Side-chain swaps in a nanobody against mouse neogenin

The target is a fibronectin type-III domain of mouse neogenin: PPKDVTVVSKEGKPRTIIVNWQPPSEANGKITGYIIYYSTDVNAEIHDWVIEPVVGNRLTHQIQELTLDTPYYFKIQARNSKGMGPMSEAVQFRTPKA

The starting nanobody, numbered sequentially rather than by an antibody scheme: QVQLVESGGGLVQAGGSLRLSCAASGSVSNVYMRGWYRQAPGKERELVAAIFSTGIILYADSVKGRFTISRDNAKNTVYLQMNSLKPEDTAVYYCNFVLDRYEGGSRYTEKYWGKGTPVTVSS

Co-folded model of the target and the binder:
Amino acid sequence: PPKDVTVVSKEGKPRTIIVNWQPPSEANGKITGYIIYYSTDVNAEIHDWVIEPVVGNRLTHQIQELTLDTPYYFKIQARNSKGMGPMSEAVQFRTPKA
Amino acid sequence: QVQLVESGGGLVQAGGSLRLSCAASGSVSNVYMRGWYRQAPGKERELVAAIFSTGIILYADSVKGRFTISRDNAKNTVYLQMNSLKPEDTAVYYCNFVLDRYEGGSRYTEKYWGKGTPVTVSS
């Protein structure tokens, strides 16, 4: 799974978060992209999480217009030409108050 | 509100093809994602294919190369062409639309699900 997943608020934009990560240690083939999943409910079935595809070999992504003062949970998996890798553990981040 | 109607399911022999259709009616706007999930008995519902407003397409590993998702924005419809079907593809297939909504400066999503259309692939 992707490593070192961190989430921070964007300076001056409290409804925007920046997700950062590193490639998995043992990538199987060339990575073609990543998939971010997020939800306010860590216990929701994965099919109820929001799917945020990320193209290319990017290791950072912004998610905008979120609800303030709200805990969000994030998981990430890598994609390559042969399929999708395992999902990272959930990372919690609470958006700031206004 | 939004209503989803799936069609095209049924019984087919292994190696055969089916084409699923799902039409959305009602207050359909700001479609972020549309796609297909499936659920076999005793298993969790899994994503099969999705097409996003950006044009990005995702497929489950098990269907890649065999299934093709497409859309018709004017008709608020999503399709799934299912070729080279295997018994492992047997499941109830659910249409899913995810719409972006904005309220009070916050984005949130509204998820709509169809009732499901059964697909049985016999050997």
């Amino acid at each position: 799974p992707p490593k070192d997943v961190t989430v921070v608020s964007k300076e001056g934009k409290p409804r925007t978060i920046i997700v950062n990560w590193q490639p998995p240690s043992e990538a199987n083939g060339k990575i073609t992209g990543y998939i971010i999943y997020y939800s306010t409910d860590v216990n929701a079935e994965i099919h109820d999480w929001v799917i945020e595809p990320v193209v290319g070999n990017r290791l950072t992504h912004q998610i905008q217009e979120l609800t303030l003062d709200t805990p969000y949970y994030f998981k990430i998996q890598a994609r390559n030409s042969k399929g999708m890798g395992p999902m990272s553990e959930a990372v919690q981040f609470r958006t700031p108050k206004a | 509100q939004v209503q989803l109607v799936e069609s095209g399911g049924g019984l087919v022999q292994a190696g055969g093809s089916l084409r699923l259709s799902c039409a959305a009616s009602g207050s359909v706007s700001n479609v972020y994602m549309r796609g297909w999930y499936r659920q076999a008995p005793g298993k969790e519902r899994e994503l099969v294919a999705a097409i996003f407003s950006t044009g990005i397409i995702l497929y489950a590993d098990s269907v890649k190369g065999r299934f093709t998702i497409s859309r018709d924005n004017a008709k608020n419809t999503v399709y799934l062409q299912m070729n080279s079907l295997k018994p492992e593809d047997t499941a109830v297939y659910y249409c899913n639309f995810v719409l972006d909504r904005y309220e009070g400066g916050s984005r949130y999503t509204e998820k709509y699900w169809g009732k499901g259309t059964p697909v049985t692939v016999s050997s």

All structures and binding effects here are computed predictions, not measurements.

It would seem that Ile57Gln/Leu58Val/Gly105Tyr/Ser106Leu leaves predicted affinity far below that of the template (the best design so far, here the starting one). The mutant has no reliable pose. In the template, CDR2's Leu58 rests on target Ile35 and Arg79, CDR3's Ser106 hydrogen-bonds to target Arg15, and the other two positions only graze the target. Valine has less reach and leucine cannot make that bond, but no single swap can be blamed.

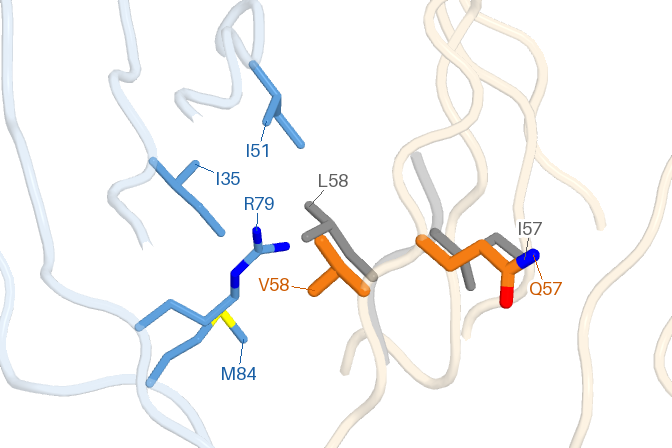
Leu58Val and Ile57Gln near target Ile35, Ile51, Arg79 and Met84, with old side chains gray, new ones orange and target residues blue. In every panel, a dashed line is a polar contact in that particular model; the discussion ignores those that don't recur across predictions.

The Phe52Leu/Gly105Trp mutant is predicted to bind much more weakly than the template, with no dependable pose. CDR2's Phe52 normally lies against target Ile51 and Pro53, and leucine may cover that greasy surface less well. Tryptophan could also crowd target Arg15 and Glu65, which glycine only brushes.

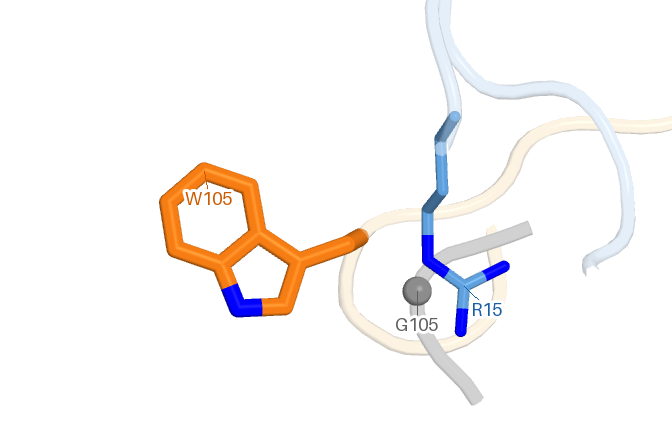
Gly105Trp beside target Arg15, overlaid on the template's pose.

The predicted effect of Val28Thr/Val31Ile/Ile56Val/Thr109Val on binding is about neutral, so the template stays. Neither CDR1 position holds a steady contact. In CDR2, the shorter Val56 keeps target Pro53 but loses Val55, while in CDR3, Val109 settles against target Val50, which threonine only skimmed. These small hydrophobic changes may cancel, or may each matter little.

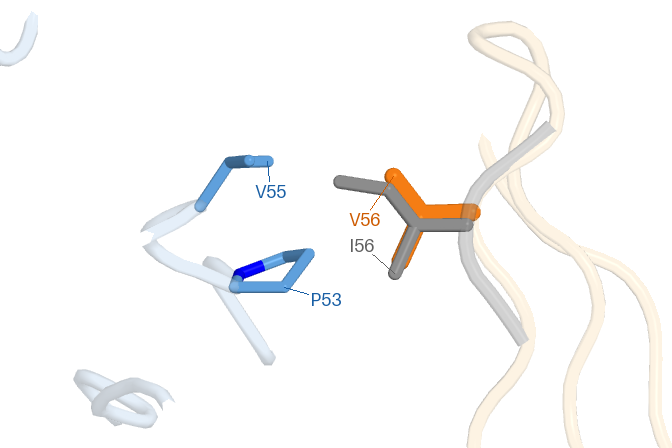
Ile56Val with target Pro53 and Val55.

As for Val31Ile/Val98Arg/Ser106Pro/Thr109His, it leaves predicted affinity roughly as is and is not kept. In CDR3, Arg98 newly hydrogen-bonds to the backbone of target His47 and Trp49, while the binder's Lys111 loses those same bonds. Pro106 trades the bond to target Arg15 for packing on Thr67, and His109 leans on target Val50. The binder also gains a bond from Lys64 to the target's Ser81 backbone and loses one from Arg107 to target Tyr38. It looks like an even exchange.

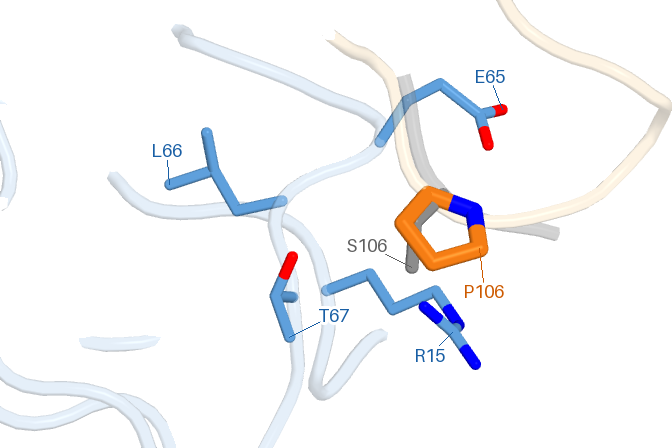
Ser106Pro among target Arg15, Glu65, Leu66 and Thr67.

Following Thr54Ser/Gly105Tyr, the nanobody is predicted to bind more strongly, and this becomes the template. Position 54 in CDR2 has no steady contact either way. Tyr105 lies against target Arg15, a common pairing of aromatic ring and arginine. The binder's Tyr102 gains a hydrogen bond and Arg107 a salt bridge to target Glu65, and Arg107 also bonds to the target's Gln64 backbone. A better-seated CDR3 is a plausible reason, though neither swap is tested alone.

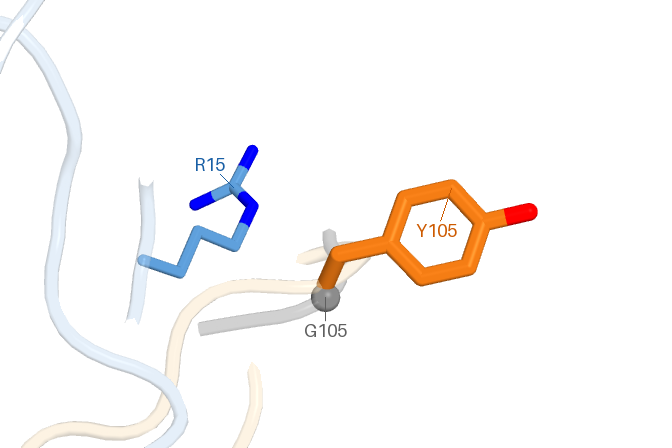
Gly105Tyr next to target Arg15.

Ile56Met/Arg107His appears to leave predicted affinity far lower, with no trustworthy pose. The template's Arg107 hydrogen-bonds to target Tyr38 and the Gln64 backbone, and engages Glu65 through packing, a backbone bond and a salt bridge. Histidine is shorter and mostly uncharged, so it probably cannot keep that network. A flexible methionine over target Pro53 and Val55 may add to the cost.

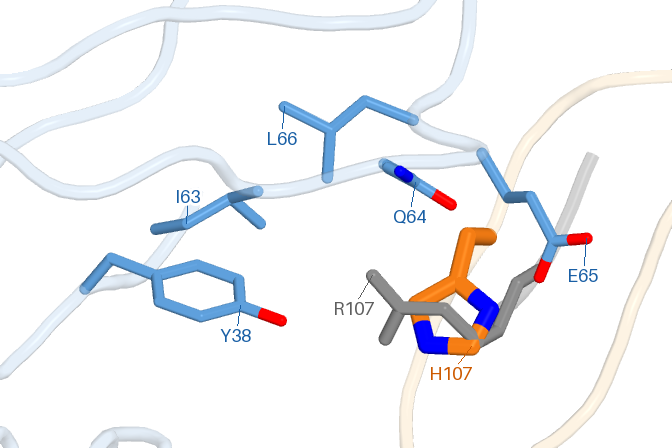
Arg107His overlaid on the template's pose, with target Tyr38, Gln64 and Glu65.

The Tyr32Arg/Ser106Arg mutant is a weaker predicted binder than the template. CDR1's Tyr32 hydrogen-bonds to target Glu52 and the Ile51 backbone, whereas Arg32 forms a salt bridge with Glu52 and contacts target Tyr38 and Val50. Arg106 still touches target Thr67 but drops the bond to Arg15, and the binder's Tyr105 exchanges its packing on Arg15 for a backbone bond. The new salt bridge apparently does not cover the losses, and a positive charge near target Arg15 may be unwelcome.

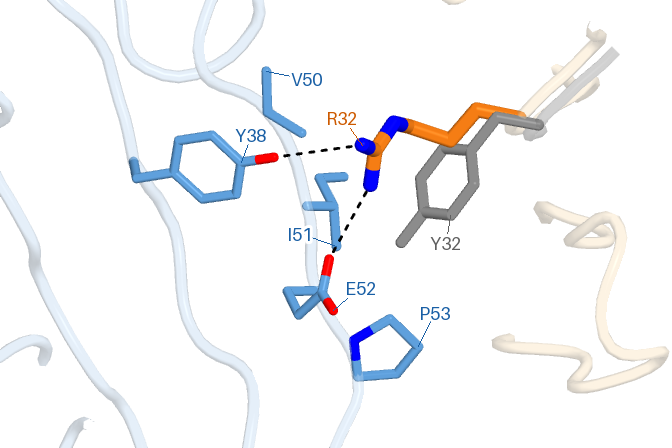
Tyr32Arg with target Tyr38, Val50, Ile51 and Glu52.

The computed effect of Val98Asp/Tyr108Leu on binding is positive, making this the new template. Both sit in CDR3, where Asp98 makes no steady contact and Leu108 just reaches target Thr67. The binder's Met33 now packs against target Ile51, but Lys111 loses backbone bonds to target His47, Asp48 and Trp49. The contacts do not clearly explain the gain.

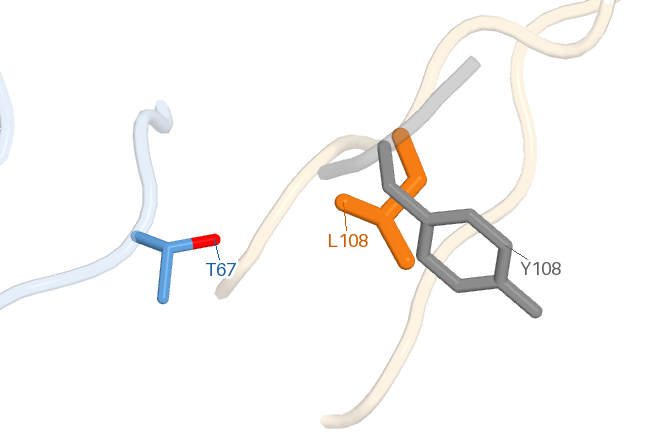
Tyr108Leu near target Thr67.

Phe52Leu/Ile56Val/Arg107Leu/Leu108Ile sharply weakens predicted affinity and yields no reliable pose. Leu107 can neither pair with target Glu65 nor hydrogen-bond to Tyr38, and the ring over target Ile51 and Pro53 is gone too. Those seem likelier causes than Ile56Val, tolerated earlier, or the change at the lightly engaged position 108.

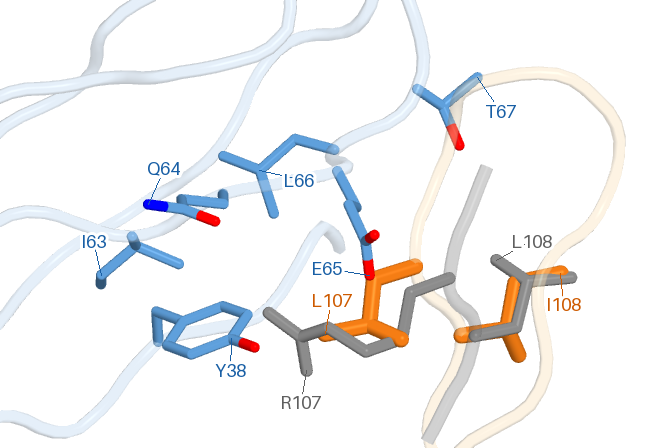
Arg107Leu and Leu108Ile overlaid on the template's pose, near target Tyr38, Glu65 and Thr67.

With Ser29Arg/Arg34Met/Tyr105Gly/Thr109Val, the nanobody is expected to bind more strongly, and the mutant takes over as template. Neither CDR1 position has a steady contact before or after. Val109 packs against target Val50, as threonine by now also does, but offers a fully nonpolar surface. Restoring Gly105 gives up the ring on target Arg15, and the binder's Gly104 backbone bonds to that arginine instead. The binder's Tyr102 loses its hold on target Glu65, and Arg107 its bond to Gln64. The source of the gain is unclear, but Tyr105 is evidently dispensable here.

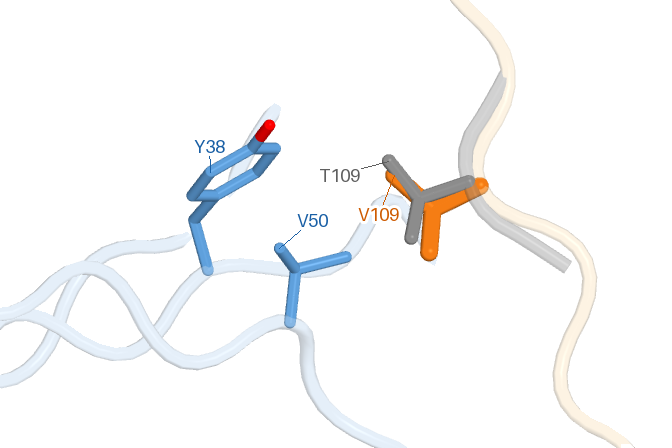
Thr109Val with target Tyr38 and Val50.

It would seem that Ile56Val/Asp100Ile leaves predicted affinity about where it was, so the template stands. Val56 again keeps target Pro53 and loses Val55. Position 100 in CDR3 makes no steady contact, though the binder's Ser106 gains a bond to target Thr67 as Arg107 loses its bond to Tyr38.

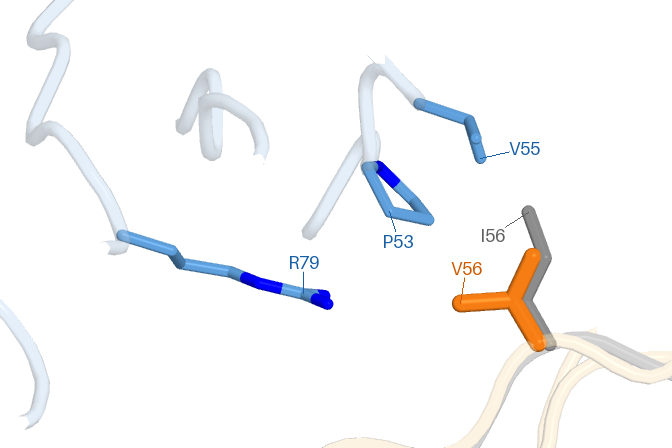
Ile56Val near target Pro53, Val55 and Arg79.

The Ile56Val/Glu110Asp mutant is much like the template in predicted binding and is set aside. Neither acid at CDR3 position 110 engages the target steadily. The only change is the lost touch on target Val55, which suggests that contact is worth little.

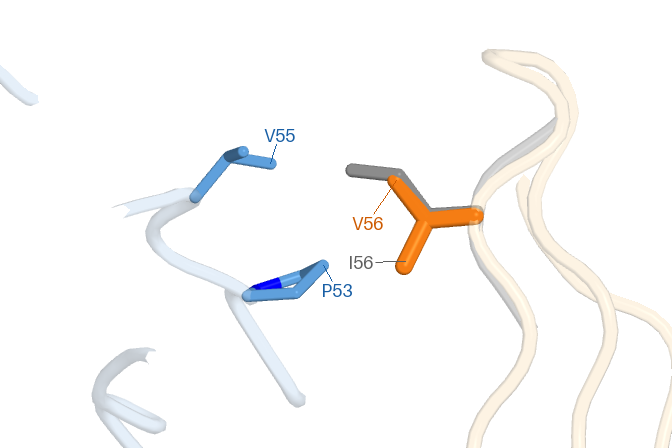
Ile56Val beside target Pro53 and Val55.

The modelled effect of Leu58Glu/Gly105Trp on binding is strongly negative, and no dependable pose emerges. Glutamate might seem a good partner for target Arg79, but Leu58 also covers target Ile35, where a charge would be poorly accommodated. Trp105 has now appeared twice with this result, each time alongside a CDR2 swap, so its share is unknown.

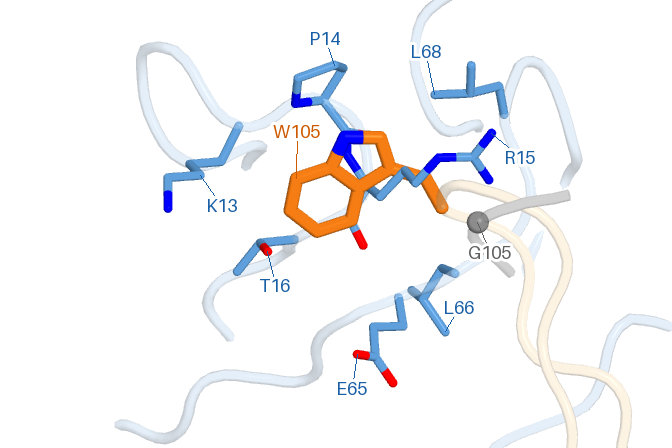
Gly105Trp overlaid on the template's pose, among target Lys13, Pro14, Arg15 and Glu65.

Val31Ile/Ile56Val leaves predicted affinity essentially as is, and the template is unchanged. CDR1's Ile31 finds no steady partner, and Val56 retains target Pro53 without Val55. A slightly smaller branched side chain seems sufficient there.

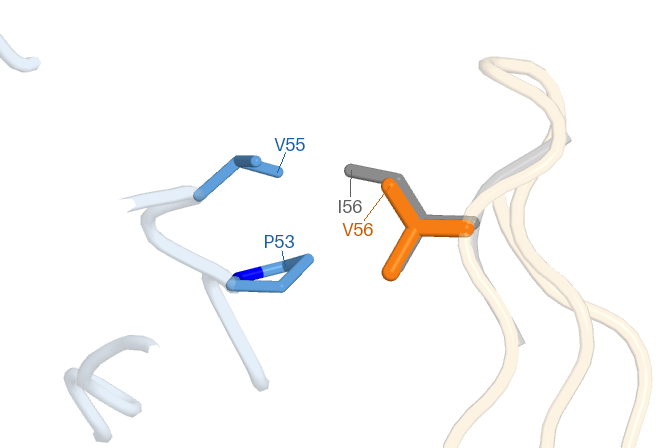
Ile56Val and target residues Pro53 and Val55.

Following Val31Ile/Asp100Ile, the nanobody is predicted to bind about as strongly as before, and neither swap is kept. Neither position makes steady contact. The binder's Ser106 again gains target Thr67 while Arg107 lets go of Tyr38, hinting that position 100 affects the loop indirectly.

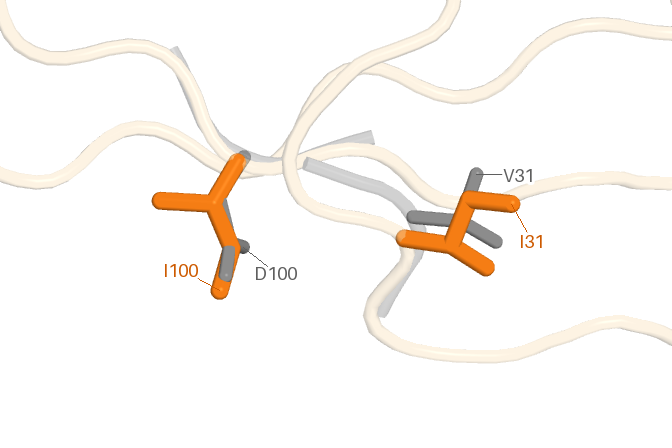
Val31Ile and Asp100Ile, with no target residue close enough to draw.

Asp100Ile/Glu110Asp appears to leave predicted affinity about level, so the template holds. Both CDR3 positions stay out of steady contact, and the same trade of target Tyr38 for Thr67 recurs. Removing a negative charge at position 100 seems to buy nothing.

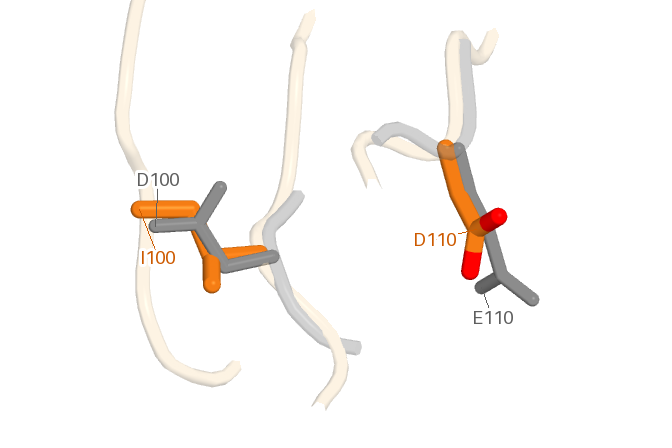
Asp100Ile and Glu110Asp, with no target residue in drawing range.

The Phe52Asn/Ile57Phe/Tyr102Trp/Gly105Gln mutant is a far weaker predicted binder than the template and has no credible pose. Small, polar asparagine is a poor substitute for a ring against target Ile51 and Pro53. The other three swaps add bulk where the template only grazes target Arg79, Glu65 and Arg15, so crowding may contribute.

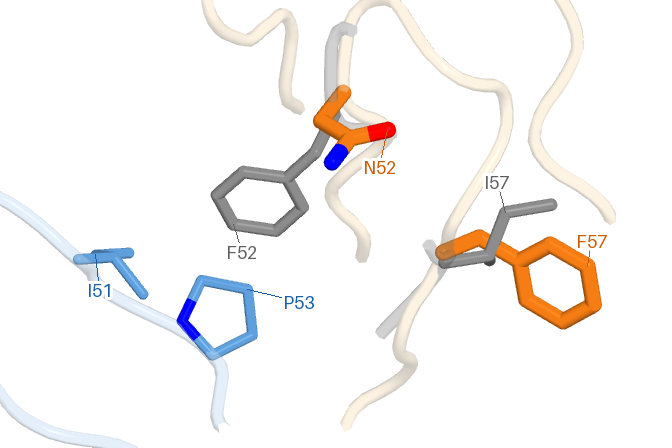
Phe52Asn and Ile57Phe overlaid on the template's pose, by target Ile51 and Pro53.

The predicted effect of Val28Ile/Ile56Val/Asp100Ile/Leu108Ile on binding is roughly neutral, and it is not adopted. Ile28 makes no steady contact, Val56 loses target Val55, and Ile108 gives up a faint touch on target Thr67. As in every Ile100 mutant, the binder's Ser106 bonds to target Thr67 and Arg107 releases Tyr38. All of this appears to cost little.

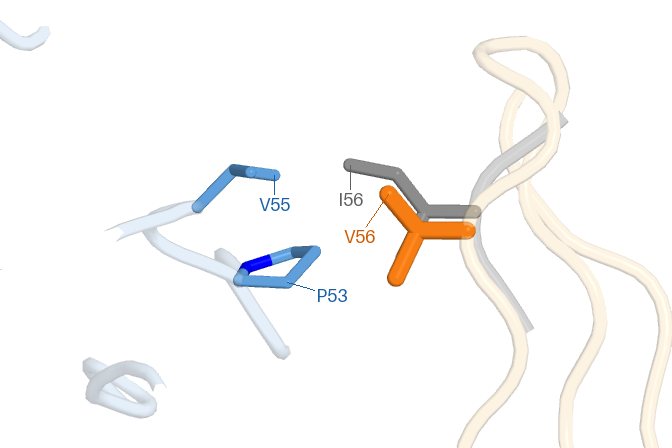
Ile56Val facing target Pro53 and Val55.

The best design overall carries Ser29Arg/Arg34Met/Thr54Ser/Val98Asp/Tyr108Leu/Thr109Val. It is predicted to bind far better than the starting nanobody, with a confidently modelled interface: QVQLVESGGGLVQAGGSLRLSCAASGSVRNVYMMGWYRQAPGKERELVAAIFSSGIILYADSVKGRFTISRDNAKNTVYLQMNSLKPEDTAVYYCNFDLDRYEGGSRLVEKYWGKGTPVTVSS

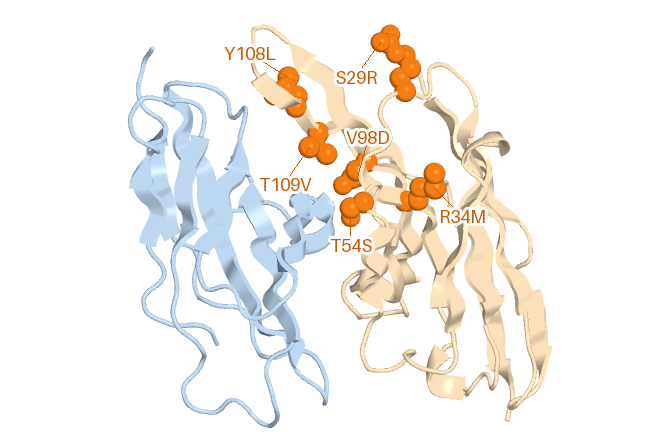
The final complex, with the target pale blue, the binder pale orange and side chains that differ from the start as orange spheres.

For this target, the predictions favor a hydrophobic CDR2 face: an aromatic Phe52 on target Ile51 and Pro53, isoleucine or valine at 56 on Pro53, and Leu58 on Ile35 and Arg79. They also favor Arg107 against target Glu65 and Tyr32 bonding to target Ile51 and Glu52. Around these, the binder's Gly104 and Ser106 bond to target Arg15, and the nonpolar Val109 covers target Val50. The binder's Lys111 meets target Asp48 and Trp49, while framework Tyr37, Arg45 and Trp113 pack against target His47 and framework Asp61 meets target Gly83 and Met84, all untested by swaps.

The predictions argue against replacing the binder's Phe52, Leu58 or Arg107, since every mutant that does so loses a reliable pose, although always with other swaps present. They also disfavor arginines at 32 and 106 together, and give no support to tryptophan at 105. The swaps tried at binder positions 28, 31, 100 and 110 make little predicted difference. The predicted gains come with the main contact residues left in place and changes made around them.